The target is a DUF551 domain-containing protein from Pseudomonas.

Target sequence: MSDWISVNDDRRPEHRCDLLVSVKYIRRHENEDGSPNDEEGSEVAMGEYVPVCNSRDLSYFDSYSSLHGDDWWITHWQPLPAPPTE

Starting binder sequence: SSPRFQNLASLLERLAQLLQDIEDPTDKDFDEAEEAYELIKSAFGGKGEQFDKLLDLTKKALEEARKAGSAKGLLDKVKAAVAEAQ

In silico complex, binder last:
């Protein structure tokens, strides 16, 4: 079982790659009286690690999913599992 | 501000720091910084008014630095842009 790695951890992939990302999100709603009724959640998506200018110090994770809404952020990553072997 | 906005701010500040540390930056140095900026913009652009404002102010600061032939003070300008966009 692969462990999730926090984006605050110093570990990074060696190169740009596809991977799994753990995403937290907030969906903003309103009650009938106008007060906020925000929904928080978590989900897993395919994403990528991008070292800008080949620099680990200038790098980011992104998600390929368009379903997170407007207020979301990546908290963890892990490598994609290897494909099955025969 | 959201964690995702803070991620964008951190990336742009790191980009500014890298360019600012170059004593006599060349057109190639500015070209590489612009390429890094465009990659970051492709990942974070169109995600809300705060994001787009920070990106626009940072682009302007980069253009001013190229015209001056110096990135002196660029990090301070990007930090000011972060504050203004919040």
């Amino acid at each position: 079982m692969s462990d999730w790695i926090s984006v605050n951890d110093d570990r990074r992939p060696e190169h740009r790659c596809d991977l799994l990302v753990s995403v937290k999100y907030i969906r903003r709603h309103e009650n009938e009286d106008g007060s906020p009724n925000d929904e928080e959640g978590s989900e897993v998506a395919m994403g990528e690690y991008v070292p800008v200018c080949n620099s680990r110090d200038l790098s980011y994770f992104d998600s390929y999913s368009s379903l997170h809404g407007d207020d979301w952020w990546i908290t963890h990553w892990q490598p994609l599992p290897a494909p099955p072997t025969e | 501000s959201s964690p995702r906005f803070q991620n964008l701010a951190s990336l742009l500040e790191r980009l500014a720091q890298l360019l600012q540390d170059i004593e006599d930056p060349t057109d190639k140095d500015f070209d590489e910084a612009e390429e890094a900026y465009e990659l970051i913009k492709s990942a974070f652009g169109g995600k809300g008014e705060q994001f787009d404002k920070l990106l626009d102010l940072t682009k302007k600061a980069l253009e001013e630095a190229r015209k001056a032939g110096s990135a002196k003070g660029l990090l301070d300008k990007v930090k000011a842009a972060v504050a203004e966009a919040q």

All structures and outcomes here come from computational prediction, and none was measured in an assay.

The first candidate carried R14K, in helix 1 of the binder, where the arginine hydrogen-bonded to the backbone of target D57 and lay against L58. Predicted affinity was higher than for the starting design, and R14K was kept. The lysine retained the hydrogen bond but gave up the packing on L58, while binder F44 came into contact with target Y60. The gain may have come from this adjustment elsewhere in the interface.

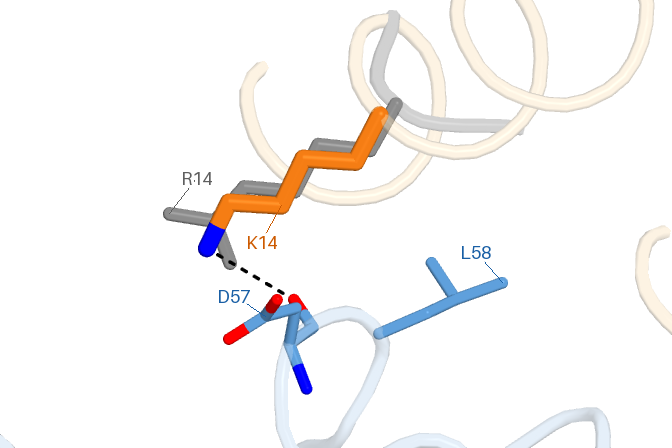
R14K beside target D57 and L58, with the old side chain in gray, the new one in orange and target residues in blue. Here and below, any dashes link polar atoms that lie close in one sampled model; the discussion ignores those that don't recur across predictions.

In helix 2, L39I altered a leucine that rested on target V50 and V52. This candidate scored about level with the best design so far, and the leucine stayed. Isoleucine held on to V52 but not V50, which suggests that this hydrophobic patch tolerated some change in the shape of an aliphatic partner.

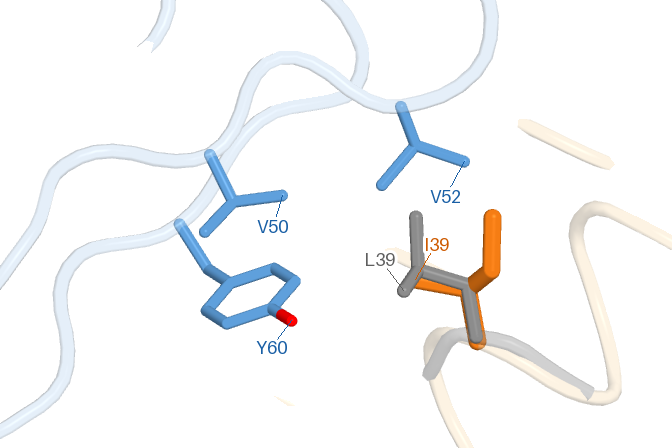
L39I with target V50, V52 and Y60.

One turn along the same helix, A43Y put an aromatic ring in place of a methyl group that touched target Y60. Predicted affinity was far lower. The tyrosine reached target V50, V52 and Y60, but the binder shifted: its P3 and R4 made new contacts, while its L15 left target L58. The ring probably needed more room than the original pose allowed.

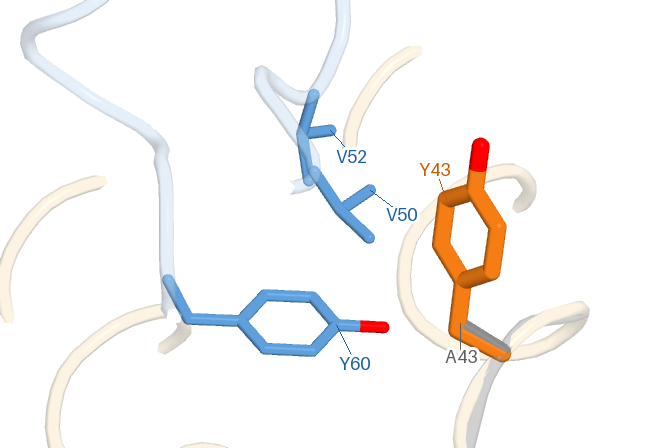
A43Y with target V50, V52 and Y60, the old binder superimposed on the new pose.

E32F replaced a helix 2 glutamate that had no consistent contact with the target. The candidate scored far below the best design so far. The phenylalanine lay against target C53 and L58, and binder E35 also met C53. These added contacts did not explain the loss, although removing a charge or crowding the edge of the interface could have contributed.

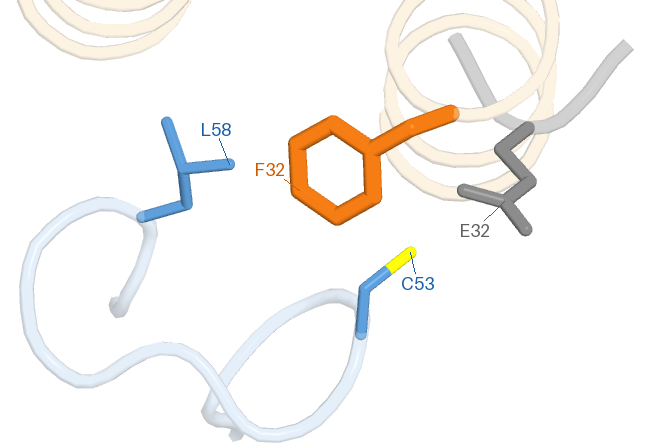
E32F near target C53 and L58.

At the start of helix 1, P3R exchanged the proline that sat against target W73 for arginine. The result was a much lower predicted affinity. The binder could not be placed with confidence, so no new contacts could be assigned. Proline offers a compact, rigid surface to a tryptophan ring, and a long, charged side chain was plausibly a poor substitute.

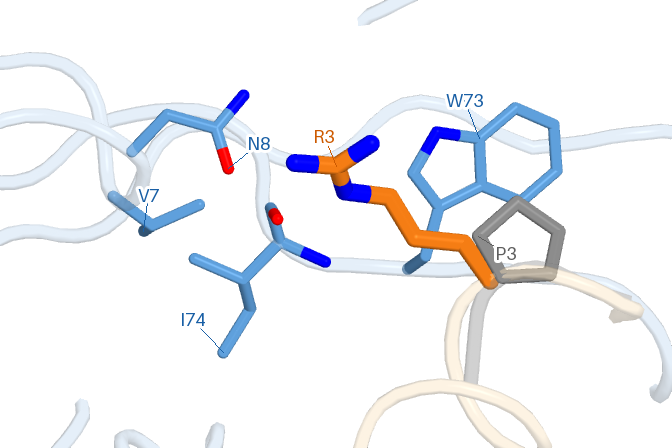
P3R overlaid on the earlier design's pose, with target V7, N8, W73 and I74.

The mutation L11I changed a helix 1 leucine that spanned target L58, S59 and Y60. It scored far below the best design so far. Of those partners, isoleucine kept only Y60. The two side chains are equal in size, but isoleucine branches closer to the backbone, and that shape seemingly could not cover the same stretch of the target.

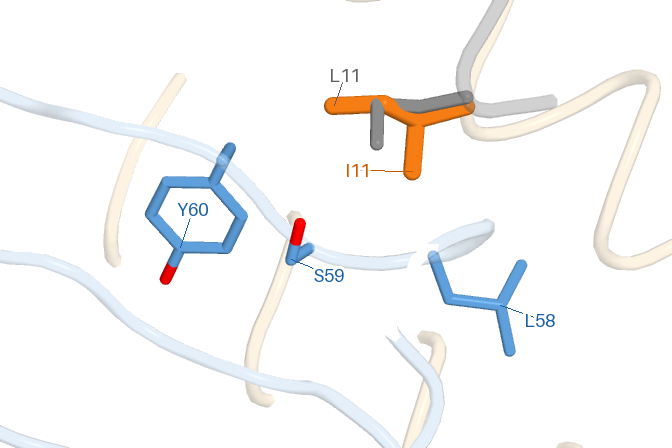
L11I facing target L58, S59 and Y60.

A43H substituted histidine for the binder alanine next to target Y60. Predicted affinity was lower than that of the best design so far. The histidine touched target V50, Y60 and D62 and formed a hydrogen bond to Y60. As with tyrosine, the cost of fitting a ring here appeared to outweigh the contacts it made.

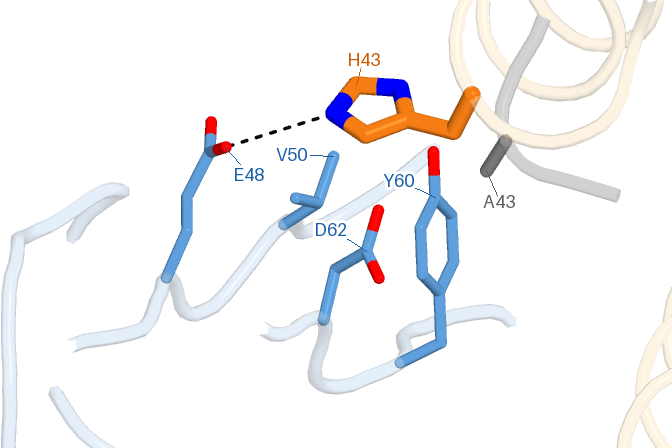
A43H among target E48, V50, Y60 and D62.

With A43G, the same alanine lost the methyl group through which it met target Y60. This candidate scored above the best design so far, and A43G was carried forward with R14K. The backbone of G43 now hydrogen-bonded to Y60, as did that of binder L39. Glycine usually costs a helix some stability, but here it probably let the target tyrosine approach the main chain. That reading fits the order at this position, with glycine ahead of alanine, then histidine, then tyrosine.

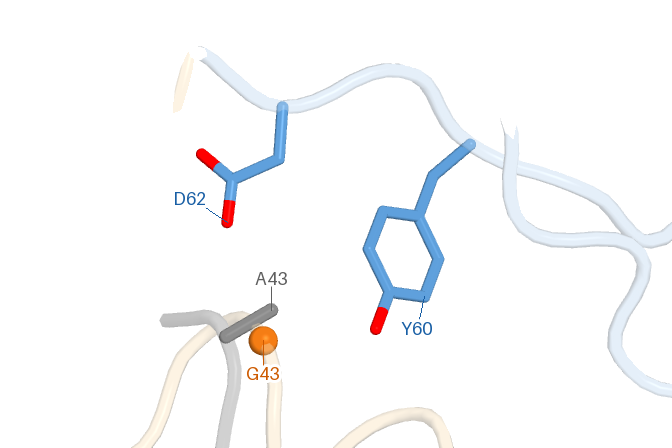
A43G next to target Y60 and D62.

N7Q lengthened a helix 1 asparagine that only grazed target Y60. Predicted affinity was higher, so the mutation joined R14K and A43G. The glutamine made just glancing contact with target Y60 and F61, but binder R4, a turn away, gained a hydrogen bond to the backbone of F61 and a salt bridge with target D62. The benefit was therefore likely indirect, arising from a better placement of the arginine.

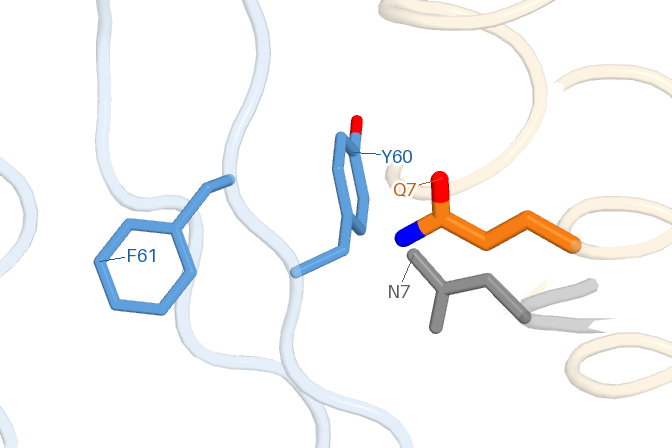
N7Q alongside target Y60 and F61.

In helix 2, F44I replaced the phenylalanine that leaned on target Y60. The candidate fell far below the best design so far. Isoleucine still touched Y60, yet the backbones of binder L39 and G43 lost their hydrogen bonds to that tyrosine, and binder R4 lost its bond to target F61. The phenyl ring may have helped maintain the geometry on which those bonds depended.

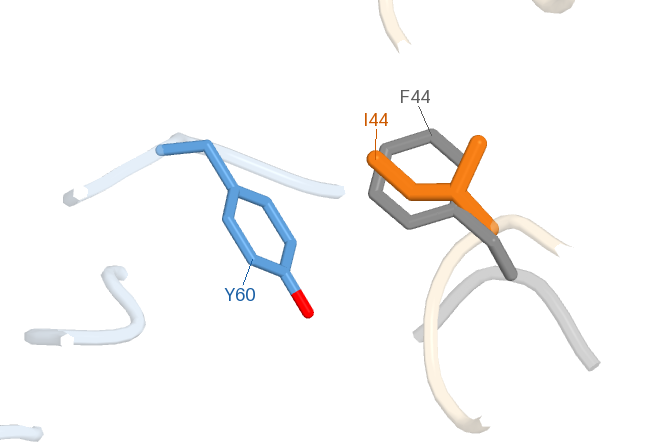
F44I and target Y60.

L39Y enlarged the binder leucine that covered target V50 and V52 and bonded through its backbone to Y60. Predicted affinity came out far lower. The new tyrosine lay on target V52 and C53, and binder E35 also reached C53, while the hydrogen bonds from binder R4 to target F61 and from binder G43 to target Y60 disappeared. Since isoleucine had been tolerated, the likely difficulty was a ring too long for the valine patch.

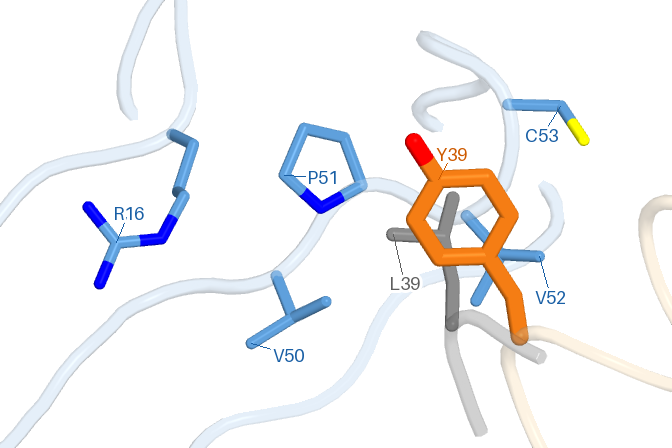
L39Y with target R16, V50, P51, V52 and C53.

F44Y added a hydroxyl to the binder ring in contact with target Y60. This mutation left the candidate far below the best design so far. The ring still met Y60, but binder R4 lost its hydrogen bond to target F61, and binder L39 drew away from target V50. Aromatic character alone was apparently insufficient, perhaps because the site could not accept the extra length or polarity.

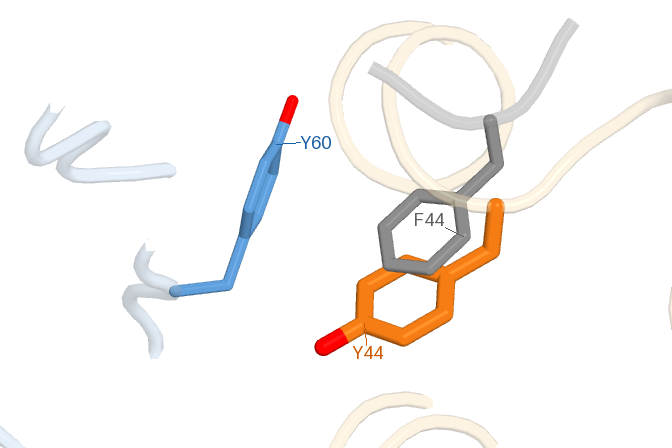
F44Y beside target Y60.

Back in helix 1, K14Y replaced the lysine, which in the best design so far only brushed target D57 and L58. Predicted affinity was lower. The tyrosine packed against both residues, so closer contact did not account for the result. Losing a positive charge near the acidic D57 is one possible cause, though charge alone would not explain why lysine had outscored arginine.

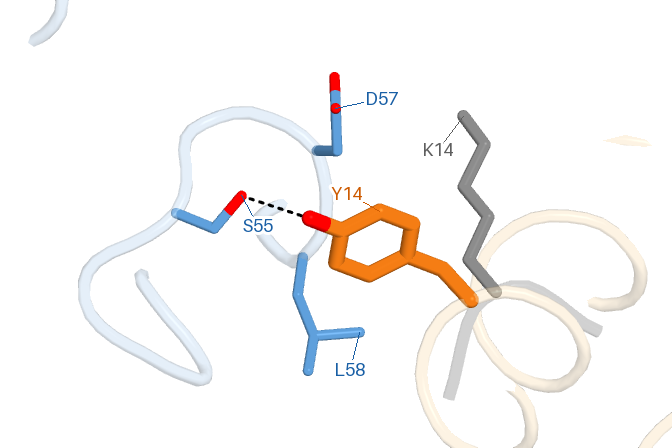
K14Y near target S55, D57 and L58.

F44M put a flexible thioether chain in place of the binder ring that bore on target Y60. The candidate scored far below its phenylalanine parent. Methionine preserved the contact with Y60, and the pattern of contacts offered no clear explanation. A flexible chain may have supported the tyrosine less well than a rigid, flat ring.

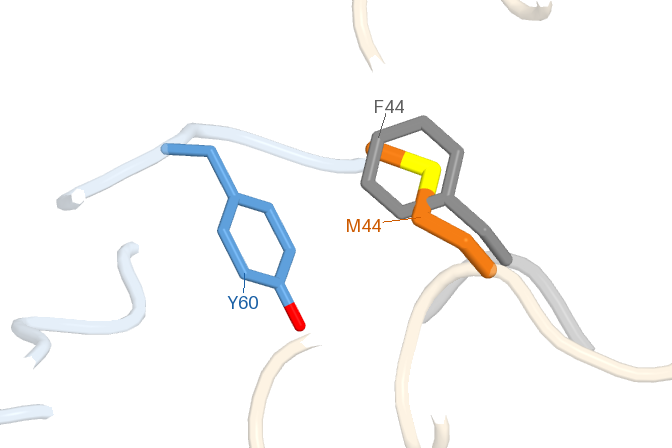
F44M with target Y60.

In F44L, leucine took the place of the same phenylalanine, the partner of target Y60. Predicted affinity was much lower than for the best design so far. Leucine made no stable contact with the target, and the hydrogen bonds from binder R4 to target F61 and from binder G43 to target Y60 were lost. Together with the other substitutions here, this pointed to a need for the particular size and shape of phenylalanine.

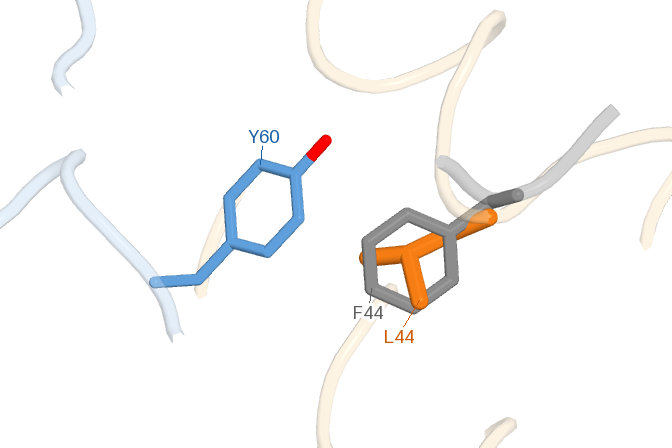
F44L shown with target Y60.

A36I added bulk to a helix 2 alanine that lay just within reach of target V52. It scored below the best design so far. The isoleucine settled against target V52 and C53, while binder L15 lost contact with target L58. Filling space under helix 2 may have eased helix 1 away from the target.

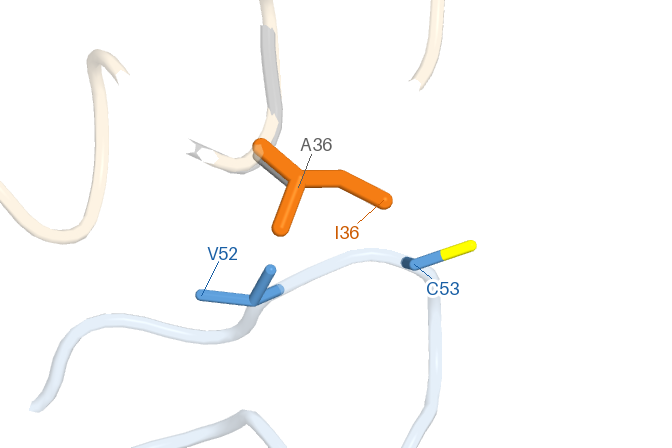
A36I next to target V52 and C53.

The best design overall was N7Q+R14K+A43G. Its predicted affinity was far higher than that of the starting design, and its interface was modelled with confidence.

Final binder sequence: SSPRFQQLASLLEKLAQLLQDIEDPTDKDFDEAEEAYELIKSGFGGKGEQFDKLLDLTKKALEEARKAGSAKGLLDKVKAAVAEAQ

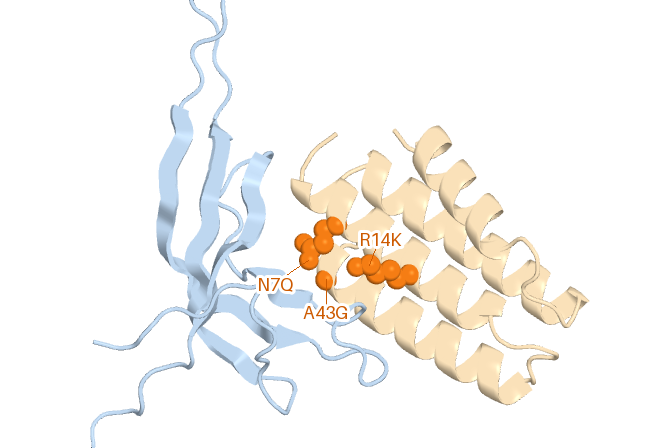
The whole final complex, with the target in pale blue, the binder in pale orange and the side chains that differ from the start as orange spheres.

The predictions favored a binder that fitted closely around target Y60. On helix 2, this meant glycine at position 43 and phenylalanine at 44, with the ring against Y60 and hydrogen bonds to that tyrosine from binder S42 and the backbones of L39 and G43. Position 39 suited a medium aliphatic side chain, either leucine over target V50 and V52 or, in the earlier background where it was tried, isoleucine.

On helix 1, the favored arrangement placed P3 against target W72 and W73, L11 across target L58 and Y60, and L15 on L58. Binder R4, which was never varied, lay on target W72, bonded to the backbone of F61 and paired with D62. Glutamine at position 7 and lysine at 14 were preferred even though they ended up making little direct contact.

The predictions disfavored rings at binder positions 14, 32, 39 and 43, added bulk at 36, arginine at 3, isoleucine at 11 and every tested replacement of F44. Several of these mutations added contacts and still lowered predicted affinity, which suggests that a close fit around Y60 mattered more to this target than a larger area of contact.